# Tuning a minibinder against a Fur family regulator

The binder in this tutorial covers a mixed surface on a ferric uptake regulator (Fur family) from Bacillota. At its center is a helix that exposes hydrophobic side chains, a glycine and an arginine, with loops and a pair of short strands nearby. The binder is a miniprotein of 81 residues. Every structure and outcome here comes from computational prediction, not measurement, and real binding may differ.

Target sequence: MRYSYQRQRILDYVSDSHAHPSAATVYDALRESMPRLSLGTVYRNLNQLSDAGRIRKIILPDGTCRFDGGMHPHSHIVCSGCGAILDVIPPELPELAAAVREQTGFTLDTFETVMHGRCPACQK

Starting binder: RLPPNAAAAFEEALRRLFGPRARIEIRAVGDDSLSATVRSDDPDDPFDVRARFVPQPGGRFRLSVKGYEELAKELFPDPRQ

In the starting model, the binder's Leu17, Tyr68, Leu71 and Leu75 gather around target Leu39, Gly40 and Tyr43. Binder Asp45 and Phe47 meet target Arg44, while Glu70 and Lys73, on the binder's second helix, reach the target's strands. Each trial mutates the incumbent, the best binder so far, and is judged against it.

## Trial 1: Glu69Lys/Lys73Tyr

Following Glu69Lys/Lys73Tyr, the binder is predicted to bind the target more weakly. In the second helix, Glu69 only grazes target Tyr43, and Lys69 finds no lasting partner. Tyr73 rests on target Gly63, as the lysine does. The contacts change too little to explain the decline, and the starting binder remains the incumbent.

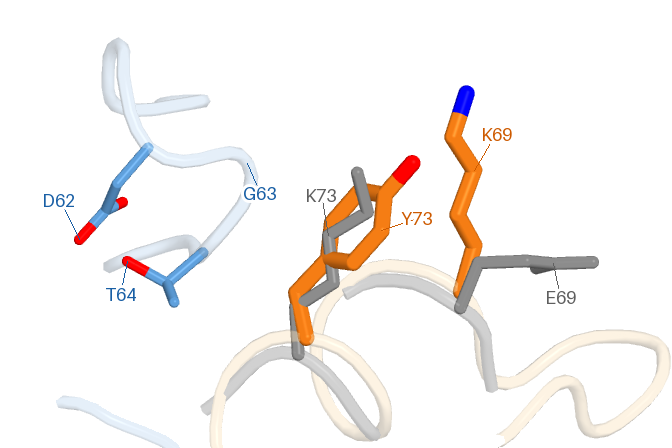
Lys73Tyr and Glu69Lys near target Asp62, Gly63 and Thr64, with old side chains in gray, new ones in orange and target residues in blue. In every panel, a dashed line is a polar contact in that particular model; only those that persist from model to model count as bonds in the text.

## Trial 2: Arg21Leu/Leu71Lys

One would expect the Arg21Leu/Leu71Lys variant to bind far more weakly than the incumbent. The model no longer places it reliably on the target. Removing loop residue Arg21 should relieve a like-charge encounter with target Arg36, but Leu71 lies against target Leu39 and Tyr43, where a charged lysine would be costly to bury. That cost plausibly dominates, though the mutations are not tested separately. Both are dropped.

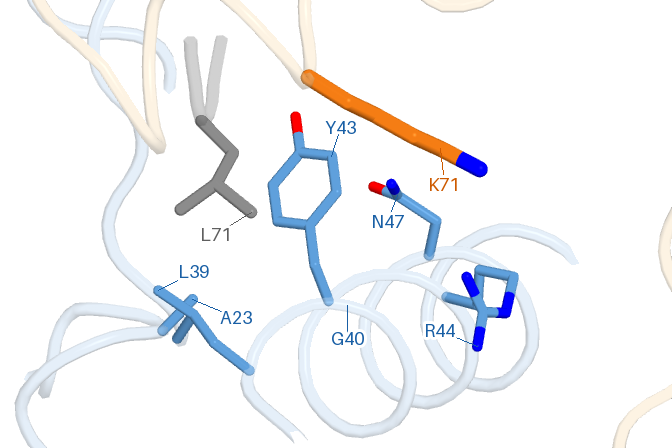
Leu71Lys among target residues including Leu39, Gly40 and Tyr43.

## Trial 3: Leu17Tyr/Glu70His

In terms of binding, Leu17Tyr/Glu70His presumably makes the binder inferior to the incumbent. Position 17, in the first helix, keeps its hydrogen bond to target Gly40, which uses only backbone atoms. His70 still touches target Ile59 and Cys65 and bonds to the Gly63 backbone, but gives up the glutamate's hydrogen bond to Tyr43, salt bridge with Lys57 and contact with Thr64. Binder Tyr68 also leaves target Gly40. Either mutation could be responsible, and neither is kept.

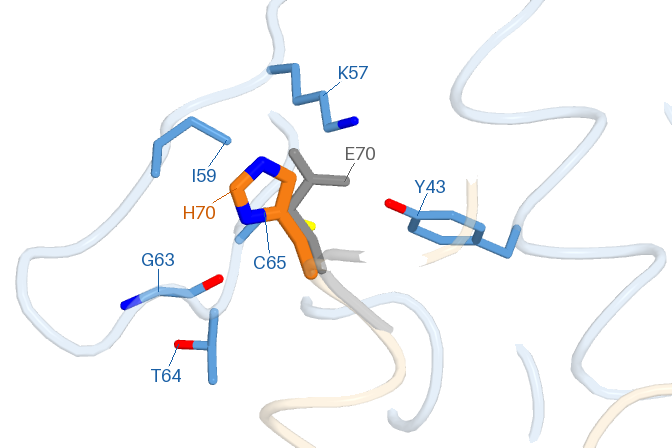
Glu70His with target Tyr43, Lys57, Ile59, Gly63, Thr64 and Cys65.

## Trial 4: Leu17Tyr/Leu71Phe

With Leu17Tyr/Leu71Phe, predicted binding is much weaker, and no dependable binding mode emerges. Because the previous variant still docks with Tyr17, suspicion falls on Phe71. It is hydrophobic like leucine, but its rigid ring may not fit beside target Leu39 and Tyr43. The incumbent stands.

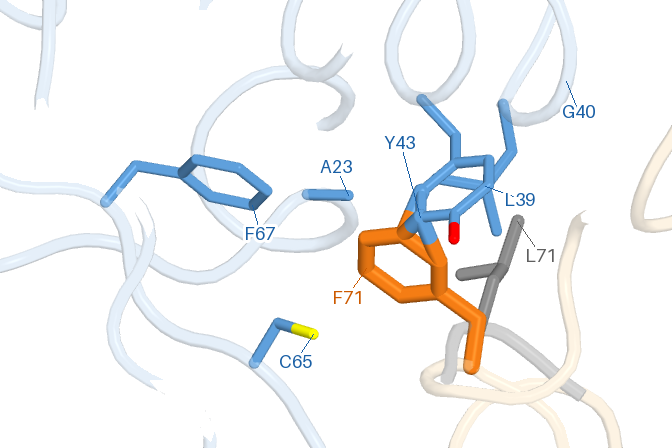
Leu71Phe beside target Ala23, Leu39, Tyr43 and Phe67.

## Trial 5: Asp45Glu/Glu70Pro

The Asp45Glu/Glu70Pro variant is expected to bind more tightly than the incumbent. In the binder's loop, Glu45 keeps the salt bridge with target Arg44 and the contact with Thr41, though not the hydrogen bond to that threonine. Pro70 gives up the glutamate's polar bonds and its contact with target Ile59, and nestles against Tyr43, Thr64 and Cys65.

Proline is often comfortable in the first turn of a helix, as here, and its compact ring may suit this partly nonpolar patch. The credit cannot be divided between the mutations, and the pair becomes the new incumbent.

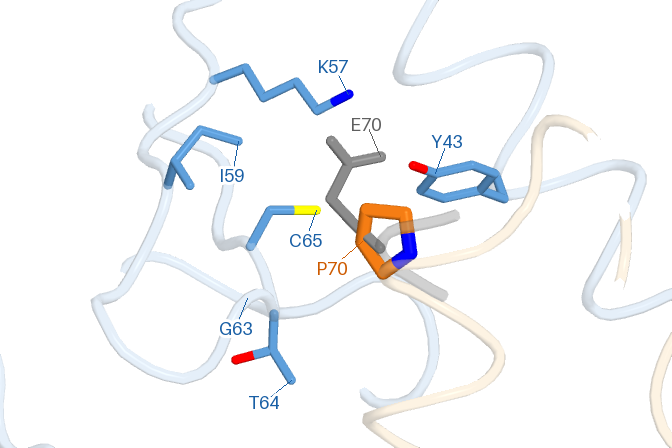
Glu70Pro near target residues including Tyr43, Thr64 and Cys65.

## Trial 6: Phe47Gln

As a binder of this target, the Phe47Gln variant presumably falls short of the incumbent. Loop residue Phe47 lies against target Arg44, whereas glutamine makes no persistent contact. Binder Pro46 now touches that arginine, but Tyr68 loses it, and Glu45 leaves target Thr41. An aromatic ring offers arginine a broad, electron-rich face, which a flexible amide probably cannot replace. Phe47 stays.

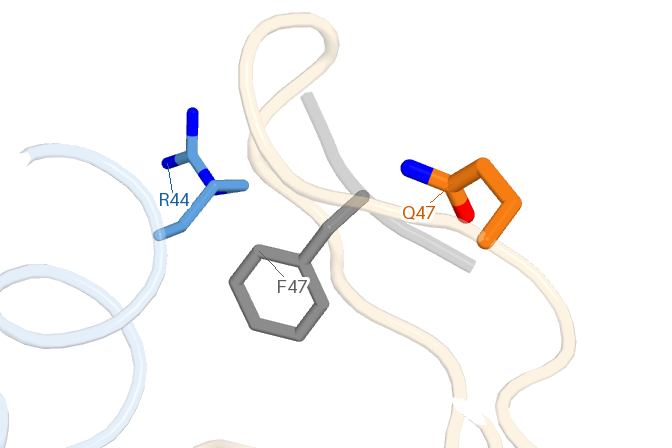
Phe47Gln next to target Arg44.

## Trial 7: Ser40Pro/Lys73Arg

After Ser40Pro/Lys73Arg, the model predicts weaker binding, and the binder shifts on the target. Loop residue Ser40 has no stable contact, and Pro40 merely brushes target Thr41. Arg73 skims target Asp62 and Thr64 instead of resting on Gly63.

In the new position, binder Leu17 gains target Leu39 and Tyr43, and Asp41 forms a backbone hydrogen bond with target Arg36, but Glu45 loses its salt bridge with target Arg44. This trial alone cannot say which mutation causes the shift. The incumbent is unchanged.

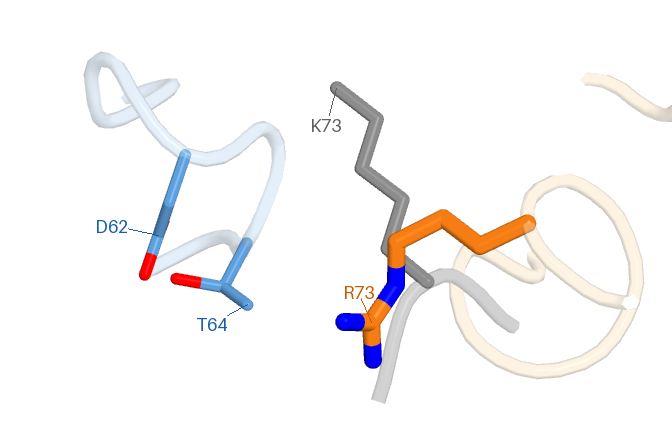
Lys73Arg near target Asp62 and Thr64, with the old binder laid onto the new pose.

## Trial 8: Glu45Arg/Phe47Trp

One would expect Glu45Arg/Phe47Trp to weaken binding greatly. The variant has no convincing placement on the target. Both original loop residues engage target Arg44, so Arg45 would replace a salt bridge with repulsion, while the larger Trp47 may crowd the same spot. The charge reversal is a likely culprit but is not isolated, and both mutations are discarded.

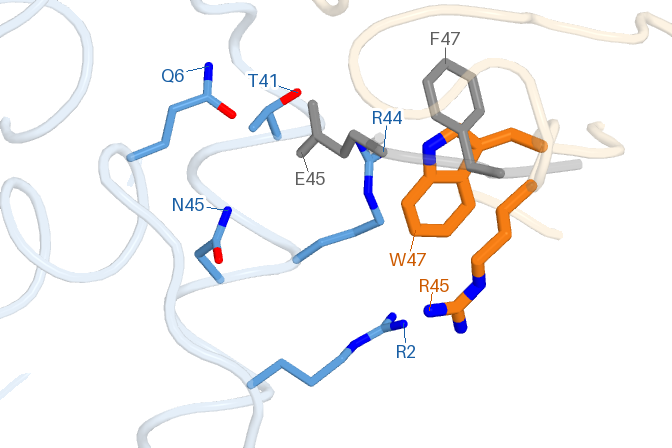
Glu45Arg/Phe47Trp laid onto the earlier design's pose, near target Arg2, Gln6, Thr41, Arg44 and Asn45.

## Trial 9: Leu71Val/Lys73Glu

For binding, Leu71Val/Lys73Glu presumably leaves the binder far inferior to the incumbent. Again the model cannot settle on a complex. Valine is shorter than leucine and less suited to a helix, so it may fail to reach target Leu39 and Tyr43. Glu73, replacing the lysine on target Gly63, would bring a negative charge near target Asp62. Both could contribute, and neither is retained.

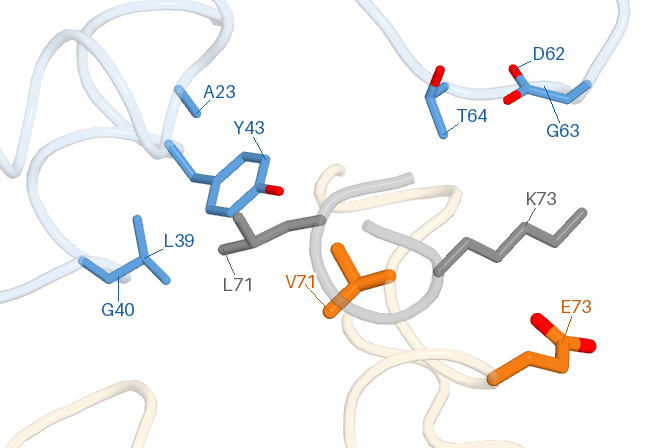
Leu71Val/Lys73Glu near target Leu39, Tyr43, Asp62, Gly63 and Thr64.

## Trial 10: Lys73Arg/Arg80Phe

Following Lys73Arg/Arg80Phe, the binder is predicted to bind more strongly. Arg73 keeps target Gly63 and adds Thr64, perhaps thanks to its broad, flat tip. Position 80, in the binder's tail, makes no sustained contact before or after.

The binder's acidic loop also finds new partners: Asp41 forms a salt bridge with target Arg36, Asp42 a hydrogen bond with target Gln6, and Asp44 a backbone hydrogen bond with target Arg2. Meanwhile, binder Glu45 leaves target Thr41, and Tyr68 lets go of target Arg44. Neither mutation can claim the gain alone, and both enter the incumbent.

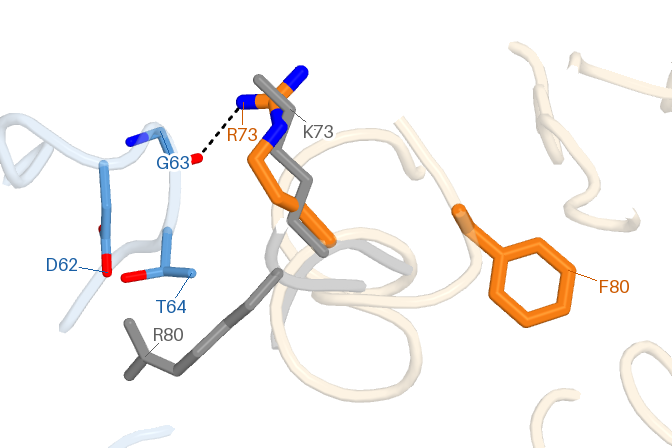
Lys73Arg and Arg80Phe, shown with target Asp62, Gly63 and Thr64.

## Trial 11: Ser40Pro

The Ser40Pro variant should, by prediction, bind far more weakly than the incumbent. Pro40 again only grazes target Thr41. Binder Asp42 gains contacts with target Gln6, Arg36 and Thr41, but Asp44 loses its hydrogen bonds to target Arg2 and Ser4 and its salt bridge with Arg2.

Proline restricts the backbone and probably reshapes the acidic loop, which may also account for the decline in trial 7. A residue can matter without touching the target, and Ser40 stays.

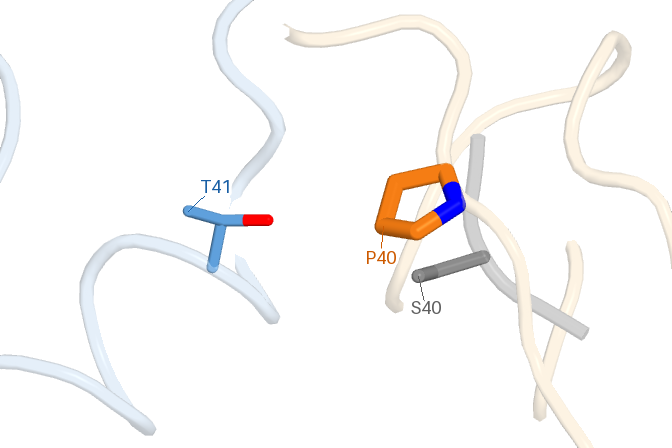
Ser40Pro beside target Thr41.

## Trial 12: Ala72Val

In terms of binding, Ala72Val presumably makes the binder superior to the incumbent. Neither residue at this position in the second helix holds a contact with the target, so the interface does not explain the gain. Valine might fill space within the binder and steady the helix's placement, but that is conjecture. Val72 is carried forward.

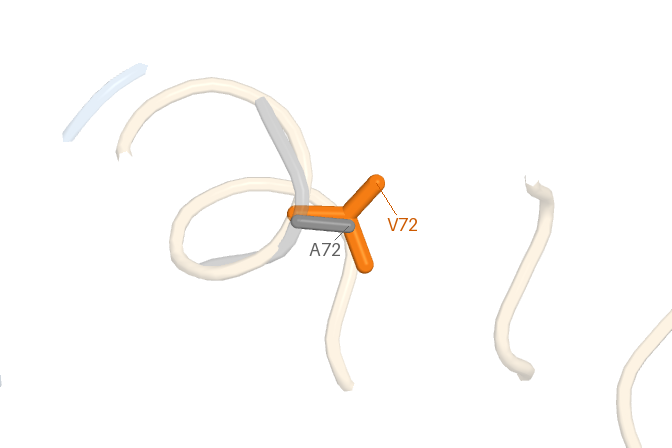
Ala72Val, with no target residue close enough to be drawn.

## Trial 13: Leu75Phe

With Leu75Phe, modelled binding becomes much weaker. In the second helix, Leu75 only lightly touches target Ala24 and Leu39, and Phe75 sits more firmly on Leu39. Elsewhere, however, binder Asp42 loses its hydrogen bond to target Gln6, and Asp44 loses those to target Arg2 and Ser4. The larger ring may tilt the binder, buying one local contact at the expense of distant ones. Leu75 is kept.

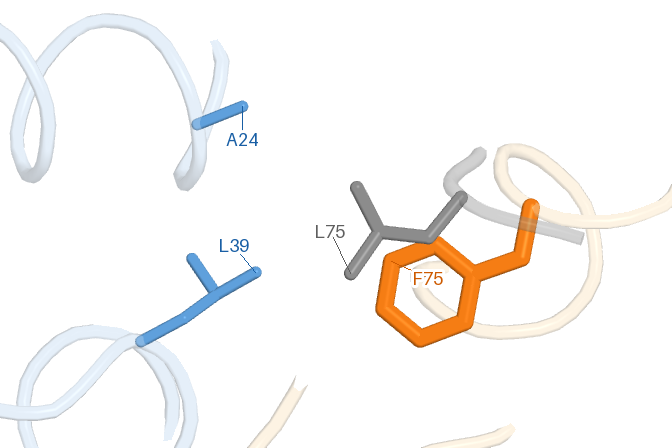
Leu75Phe facing target Ala24 and Leu39.

## Trial 14: Asp41Glu/Arg73His

One would expect the Asp41Glu/Arg73His variant to bind less tightly than the incumbent. Glu41 preserves the charge but not the salt bridge with target Arg36, which binder Arg21 now lies against. His73 keeps target Gly63 and Thr64 and adds a hydrogen bond to the Asp62 backbone. The lost salt bridge is a plausible cause, though histidine's largely neutral ring may also count. Neither mutation is adopted.

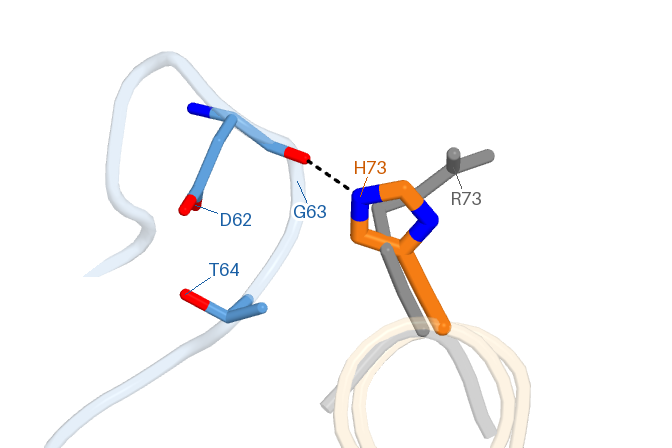
Arg73His with target Asp62, Gly63 and Thr64.

## Trial 15: Phe18Tyr/Leu75Glu

In predicted binding, Phe18Tyr/Leu75Glu puts the binder far behind the incumbent. The model yields no trustworthy complex. Phe18, in the first helix, lies on target Gly40, where a close approach may leave no room for a hydroxyl. Glu75 would set a charge beside the nonpolar target Ala24 and Leu39. Either could be disruptive, and the incumbent holds.

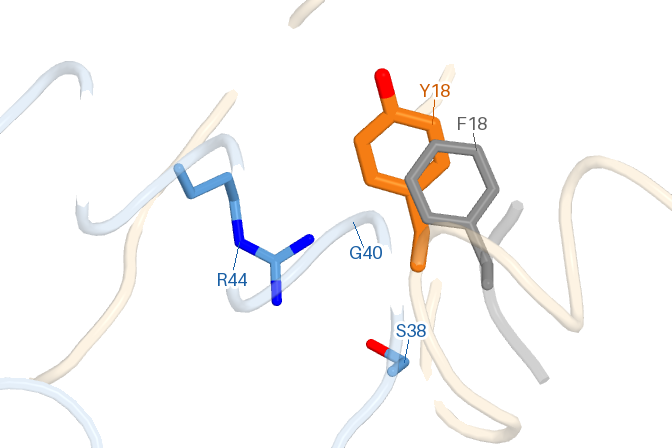
Phe18Tyr near target Ser38, Gly40 and Arg44.

## Trial 16: Phe47Asn/Arg73Asn

Following Phe47Asn/Arg73Asn, the binder is expected to bind far more weakly. Asn47 loses the ring's contacts with target Thr41 and Arg44, echoing trial 6, and Asn73 hardly reaches target Gly63 and Thr64. Binder Glu45 gains a contact with target Arg44, but both it and Asp44 lose their salt bridges with target Arg2. The short amides seem unable to cover either site, and both are rejected.

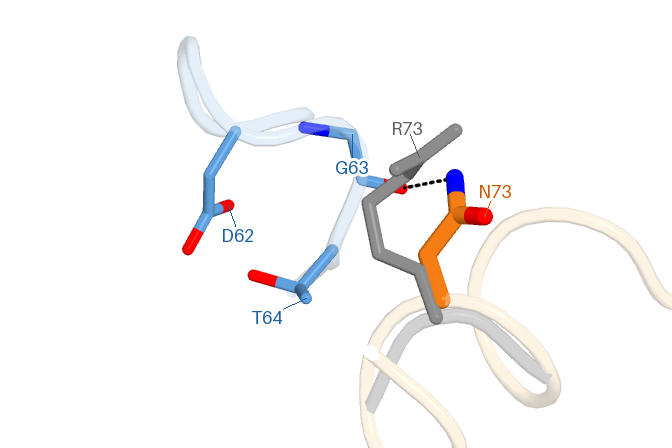
Arg73Asn near target Asp62, Gly63 and Thr64.

## The resulting design

The best design is the incumbent from trial 12, carrying Asp45Glu/Glu70Pro/Ala72Val/Lys73Arg/Arg80Phe. It is predicted to bind far more strongly than the starting binder, with a confidently modelled interface.

Final binder: RLPPNAAAAFEEALRRLFGPRARIEIRAVGDDSLSATVRSDDPDEPFDVRARFVPQPGGRFRLSVKGYEPLVRELFPDPFQ

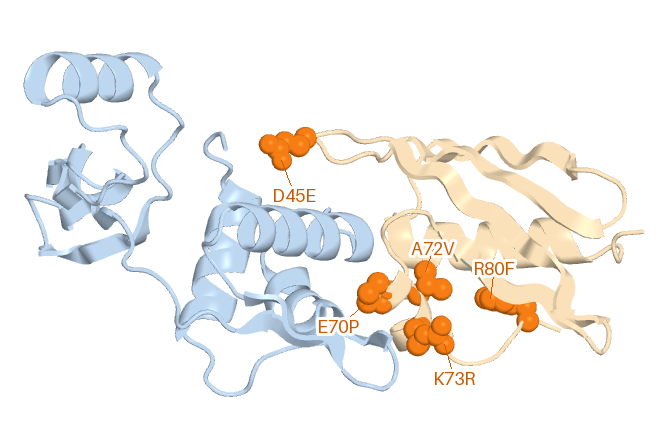
The whole final complex, with the target in pale blue, the binder in pale orange and the side chains that differ from the start as orange spheres.

## What this target wants from a binder

At the center, the predictions favor a close, nonpolar fit around target Leu39, Gly40 and Tyr43. The binder supplies it with Phe18, Tyr68 and Leu71, backbone hydrogen bonds from Leu17, and Leu75 at the margin. Every variant that replaces Leu71 fares much worse, although each carries a second mutation. Extra bulk at binder position 75 is disfavored even on its own.

On the basic side, the predictions favor an aromatic Phe47 against target Thr41 and Arg44, together with an acidic loop. Binder Asp41 pairs with target Arg36, Asp42 with Gln6, Asp44 with Arg2 and Ser4, and Glu45 with Arg2 and Arg7.

Toward the target's strands, the favored design sets a compact Pro70 on target Tyr43, Thr64 and Cys65, and a long, positive Arg73 over Gly63 and Thr64, although neither is tested alone. Binder Glu74 adds a hydrogen bond to target Ser22, and Val72 helps without a direct contact.

The predictions argue against proline at binder position 40 and polar amides at 47. More tentatively, they warn against charges at 71 or 75 and against reversing the charge at 45 or 73.